# Shaping a minibinder against a lamprey kinase

The binder covered a largely helical, hydrophobic surface, edged with charged residues, on dual specificity tyrosine-phosphorylation-regulated kinase 2-like from lampreys (Petromyzontidae).

Target sequence: MAKELQGRASDERYGVIRVLDTFQFRGHNCLVVELLKRSLKDVVRKGSAGRIYPRRLREYTGAILDFLLYAKGRGVVHADIKPDNILLTADGKVRVNDFGCSFYLKYKTQTVGGTLPYMAPELLLGYRVTCAVDMWALGCTVAELATGKVLFNSQTYKDHLHRCIEMGSETPDDA

Starting binder, 68 residues: DEEKKIKYFAASFAAFLYLLSNTDDPKKREKLKKEFKKELKKYADEVNPDVVKLFDYLFDEVFERYFS

The predicted pose of the binder on its target:
Amino acid sequence: MAKELQGRASDERYGVIRVLDTFQFRGHNCLVVELLKRSLKDVVRKGSAGRIYPRRLREYTGAILDFLLYAKGRGVVHADIKPDNILLTADGKVRVNDFGCSFYLKYKTQTVGGTLPYMAPELLLGYRVTCAVDMWALGCTVAELATGKVLFNSQTYKDHLHRCIEMGSETPDDA
Amino acid sequence: DEEKKIKYFAASFAAFLYLLSNTDDPKKREKLKKEFKKELKKYADEVNPDVVKLFDYLFDEVFERYFS
């Protein structure tokens, strides 16, 4: 799957991590990838403000959207969108990494995968998933980058499901 | 309290992106957009206005580029 998304013409344009070379070493398939500076998780944790500036966040969100539009057009669900998987090149460009949970919509090959705080309800329940799970995860990611705090800091699948349902059922008042 | 309000507003943002993704009906998408803008107004005087403006901008970008 990652090979099809990493086609030469689309790599730089749509923010897929660039594979520069491949080789075998001692029976292992090895990839040479472009040098990446840090993840957006790192930027939030190491920044003095503990969050990302509105102008930069607008830029990063736009770049992630470029990727998600490309992936949707190819029928691909990434399934693990989170700040840790959004990397920056040395010149500040966004690259989406880690297609280990990714799958094609047409092939009913999905697992209970991804990263718990960013999981949509259908991923938690093992139902059929669509590109909607990437948009849920985008929302969770953007919220974390904007605030510096994990939106749903869940420890178990049951805890996460409860938090998602709780948020959907009622908006808290000022008390 | 303000942090809690910001958390619920941010959760609303994620929920609206998710709901938009689960429909292809342009009329339903416009209804969801109006509902999110109503949610924005609800929080406009209760939380940091810079946060409200940021999510307003980001929602419009996502809506126009991904769902239009």

Binder helix 1 lay across target Met135, Gly139 and Leu151, while helix 3 followed the target helix running from Pro54 to Lys72. Every structure and binding outcome here was computed, not measured. Each trial was made on the best design so far, the current lead, and compared with it.

## The edges of helices 1 and 3

The first trial, Y8I, replaced a tyrosine resting on target Met167. Per the prediction, the swap appeared neutral. Isoleucine only grazed Met167, suggesting that this packing mattered little, and the starting design stayed.

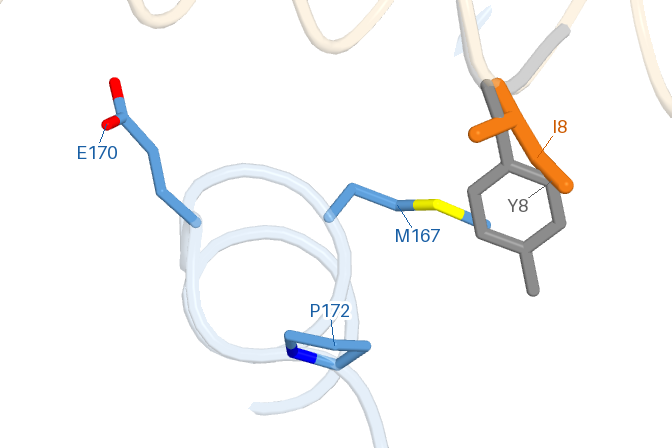
Y8I near target Met167, Glu170 and Pro172, with the old side chain gray, the new one orange and target residues blue. The close-ups each come from a single predicted structure, whose polar contacts are dashed; the discussion ignores those that don't recur across predictions.

Y57D changed a tyrosine that lay against target Arg58. In the model, it left the binder no more or less sticky, and was not kept. Aspartate formed a salt bridge with Arg58, perhaps just repaying the loss of the aromatic ring.

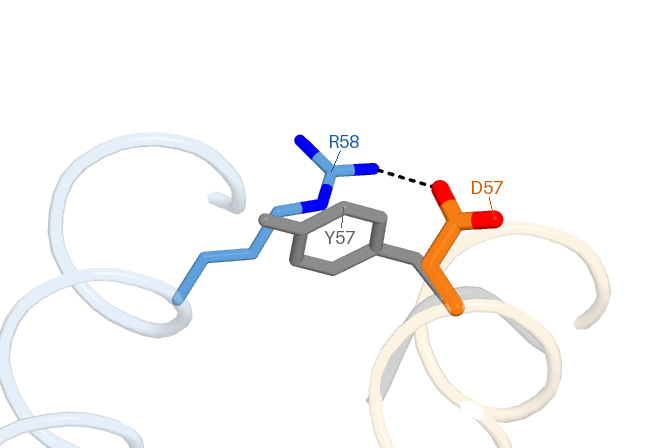
Y57D beside target Arg58.

Y43E+L54M altered a helix 2 tyrosine with no lasting target contact and a leucine touching target Pro54. What the pair produced was weaker predicted binding, so it was dropped. Methionine shifted to target Leu57, and the binder lost packing from Phe55 to target Ala146 and from Tyr8 to target Met167. Either swap could have unsettled the fit.

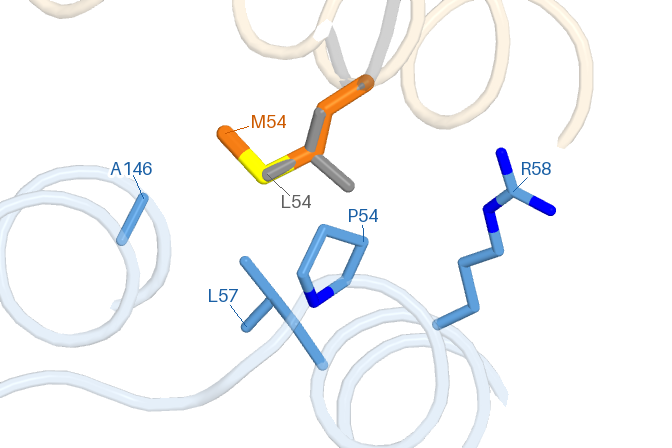
L54M among target Pro54, Leu57, Arg58 and Ala146.

## The pockets around target Glu122 and Leu69

Y18H replaced a tyrosine that hydrogen-bonded to target Glu122 and also touched Ala120, Pro121, Ala132 and Trp136. The swap appeared to boost computed binding and entered the current lead. Histidine gave up Ala120 and Pro121 but held the other contacts. A ring nitrogen may suit Glu122 better than a hydroxyl does.

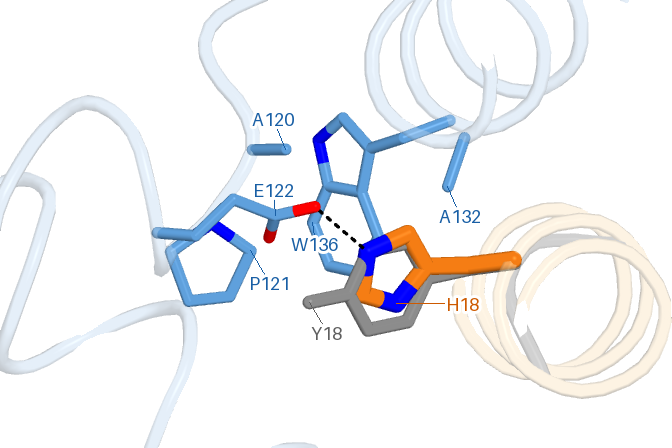
Y18H with target Ala120, Pro121, Glu122, Ala132 and Trp136.

Y66V changed a helix 3 tyrosine nestled among target Leu65, Leu68, Leu69, Lys72 and Met135. It rendered the modelled binder less sticky and was discarded. Valine reached only Leu65 and Leu69, probably being too short to span this patch.

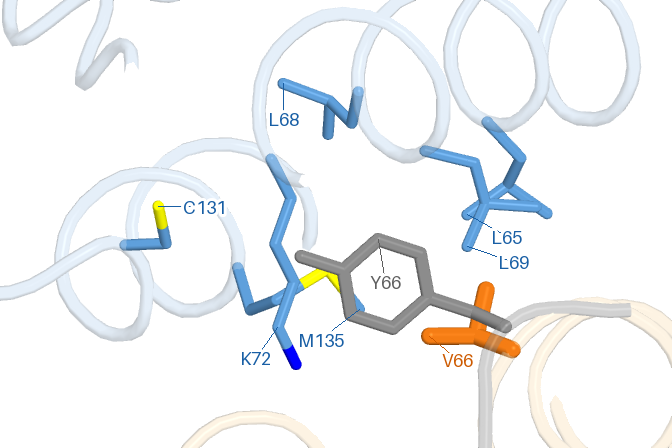
Y66V near target Leu65, Leu68, Leu69, Lys72 and Met135.

## Along helix 1 and across to helix 3

E3Y+A14L replaced a glutamate salt-bridged to target Lys149 and an alanine sitting on target Gly139. The result was far weaker predicted binding, and neither swap was kept. Tyrosine touched Lys149 without pairing charges. Leucine met target Trp136, Gly139, Cys140 and Met167, while binder Ala11 lost target Phe152 and binder His18 stopped packing against Glu122. Crowding, the lost salt bridge or both may have been responsible.

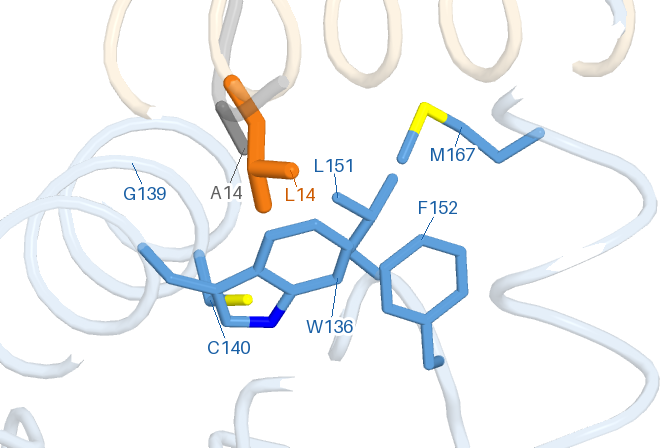
A14L among target Trp136, Gly139, Cys140 and Met167.

Y8R+V62I changed the tyrosine on target Met167 and a helix 3 valine on target Leu65. Per the prediction, the pair strengthened binding, and both joined the current lead. Arginine formed a salt bridge with target Glu170, isoleucine stayed on Leu65, and binder Tyr66 gained a backbone hydrogen bond with target Lys72. Charge pairing and fuller packing were both plausible causes, but neither swap was tested alone.

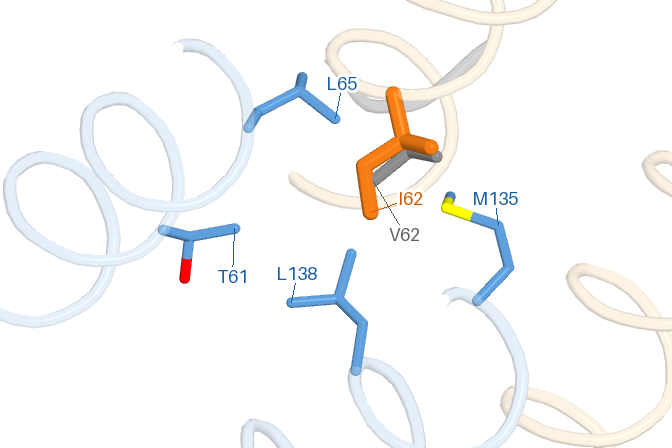
V62I near target Thr61, Leu65, Met135 and Leu138.

A11K+E35K altered an alanine touching target Leu151, Phe152 and Met167, and a helix 2 glutamate near the like-charged target Asp174. The modelled binder was about as sticky as before, so the current lead stood. Binder Lys11 kept the same partners, probably through its hydrocarbon stem, while Lys35 found no steady partner. Removing the possible repulsion brought no evident net gain.

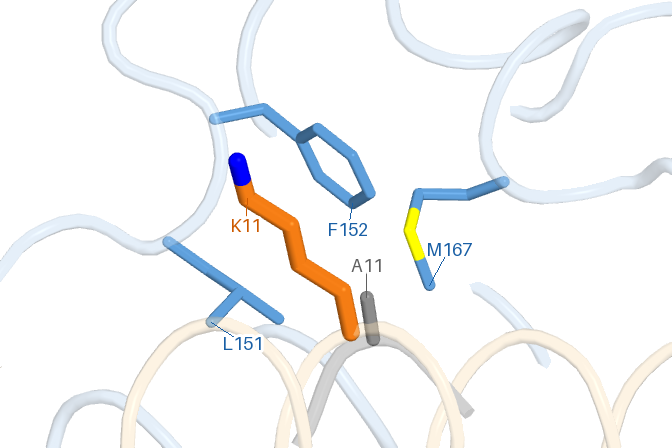
A11K against target Leu151, Phe152 and Met167.

A10R+A11W replaced neighboring alanines, both on target Leu151 and the second also on Phe152 and Met167. What they produced was weaker computed binding, and they were set aside. Arginine hydrogen-bonded to target Thr147 and the backbone of Ala143 and Lys149, while tryptophan left Leu151 and added target Gly168 and Thr171. Burying a charge or fitting a bulky ring may have cost more than these contacts returned.

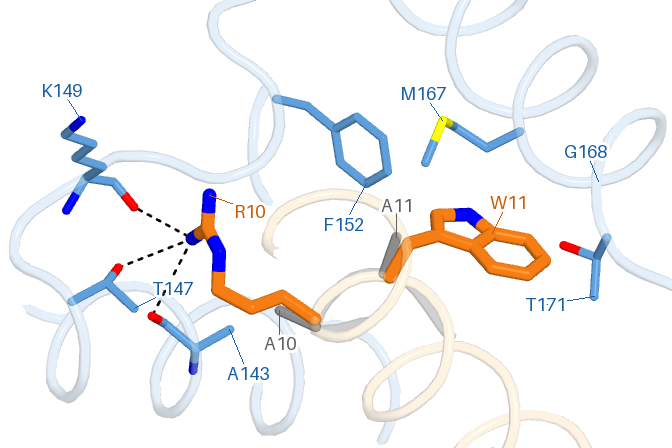
A10R+A11W with target Ala143, Thr147, Lys149, Phe152, Met167, Gly168 and Thr171.

K5A shortened a lysine that had no stable hold on the target. It appeared neutral in the prediction and was not adopted. Alanine made no lasting contact either. Binder Lys7 and Ala11 slipped off target Leu151, hinting that those contacts were dispensable.

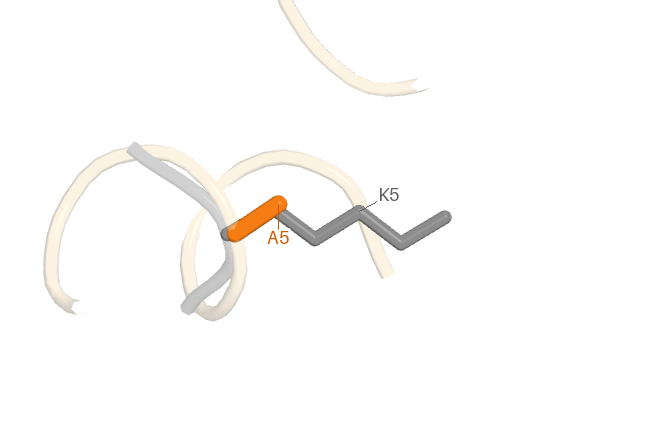
K5A, with no target residue near enough to draw.

A10L changed only the first of the alanines on target Leu151. In the model it rendered the binder stickier, and it was carried forward. Leucine settled on target Ala143 and binder Phe55 gained target Val142, although binder Ala11, Phe13 and Leu58 lost some packing. Leucine plausibly filled a nonpolar space without arginine's cost of shedding water.

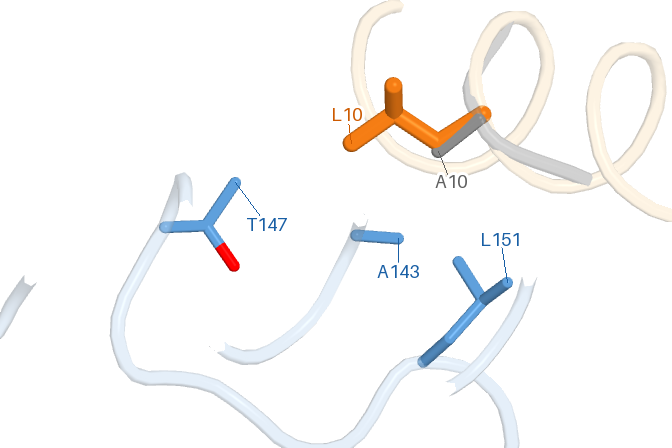
A10L near target Ala143, Thr147 and Leu151.

A14V+E46K replaced the alanine on target Gly139 and a helix 2 glutamate without a steady target partner. Predicted binding was essentially unaltered, and the current lead stayed. Valine touched target Trp136, Gly139 and Cys140, while the lysine stayed unengaged. Binder Leu10 gained target Leu151, but binder Leu17 and His18 lost packing on target Met135 and Glu122, respectively. Gains and losses may have cancelled.

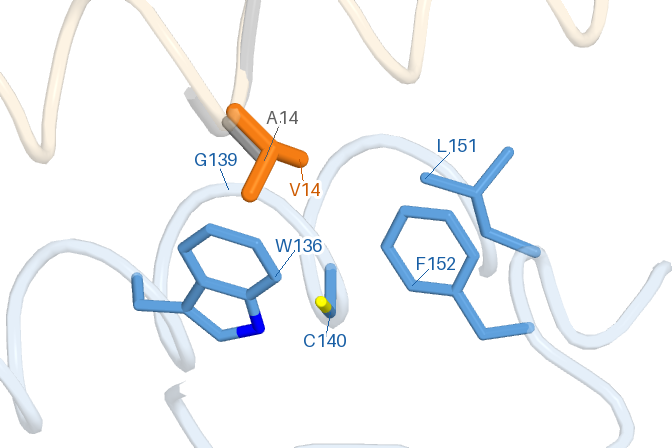
A14V among target Trp136, Gly139 and Cys140.

## Around target Leu65 and Ala132

E61L changed a glutamate that only brushed target Leu65. Per the prediction, it made little difference, and it was not retained. Leucine packed against Leu65 as binder Arg65 lost that contact, so one may simply have substituted for the other.

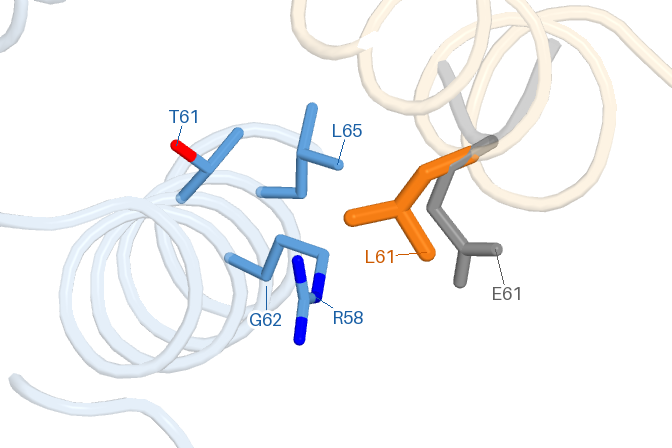
E61L near target Arg58, Thr61, Gly62 and Leu65.

H18W replaced the histidine that hydrogen-bonded to target Glu122 and touched Ala132 and Trp136. The modelled binder became neither more nor less sticky, so histidine stayed. Tryptophan preserved those contacts and added target Pro121. Both rings offer an NH donor, which may explain their advantage over tyrosine better than size does.

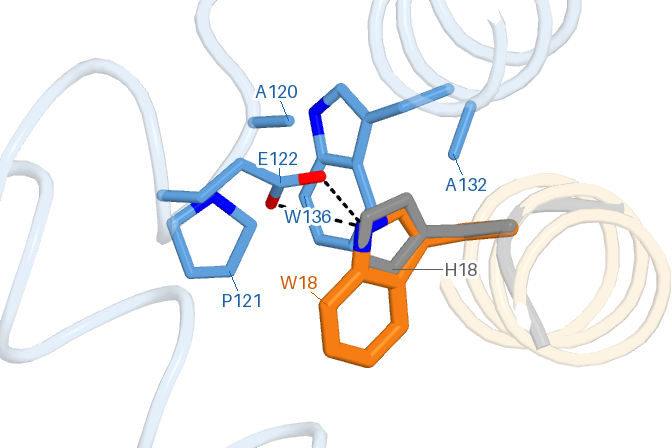
H18W with target Ala120, Pro121, Glu122, Ala132 and Trp136.

S21A+D60N altered a serine on target Ala132 and Met135 and an aspartate lacking steady target contact. What they produced was about the same computed binding, and neither was kept. Alanine held the same partners, suggesting that the hydroxyl was unnecessary, and asparagine stayed unengaged. Binder Phe16 and Glu35 reached target Pro172 without evident benefit.

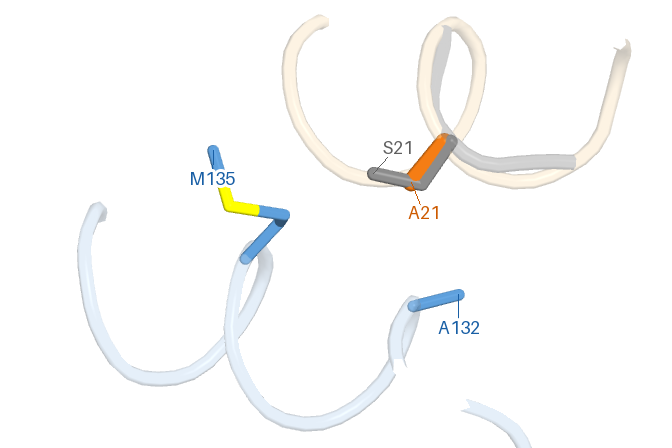
S21A beside target Ala132 and Met135.

## The whole interface

The best design carried Y8R+A10L+Y18H+V62I. It was predicted to bind far better than the start, with a confidently modelled interface.

Final binder: DEEKKIKRFLASFAAFLHLLSNTDDPKKREKLKKEFKKELKKYADEVNPDVVKLFDYLFDEIFERYFS

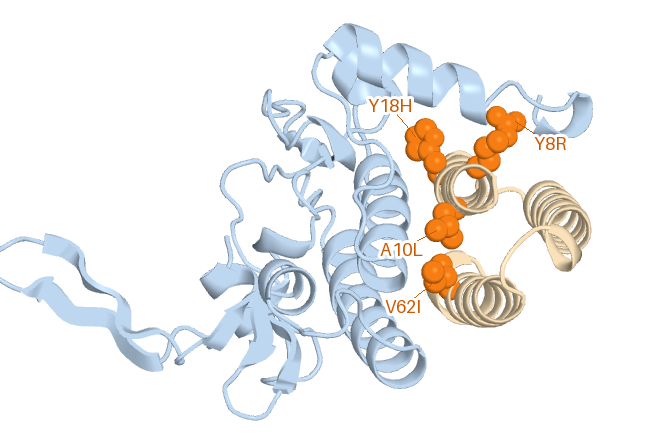
The final complex, with the target pale blue, the binder pale orange and the side chains changed from the start as orange spheres.

On binder helix 1, the predictions favor leucine at position 10 against target Ala143 and a ring NH donor at 18 facing target Glu122. Small residues fit at 14, over target Gly139, and at 21, beside target Met135. On helix 3, they favor a large ring at 66 spanning the target's leucines and Met135, alongside hydrophobic residues at 54, 55, 58 and 62. The best design also paired binder Glu3, Arg8 and Arg65 with target Lys149, Glu170 and Asp66, respectively, though Arg8's predicted benefit was seen only together with Ile62.

The predictions argue against shrinking position 66 to valine, against Y43E+L54M and A10R+A11W, and most strongly against leucine at 14 combined with loss of the salt bridge at 3. Added contacts alone did not reliably improve predicted binding.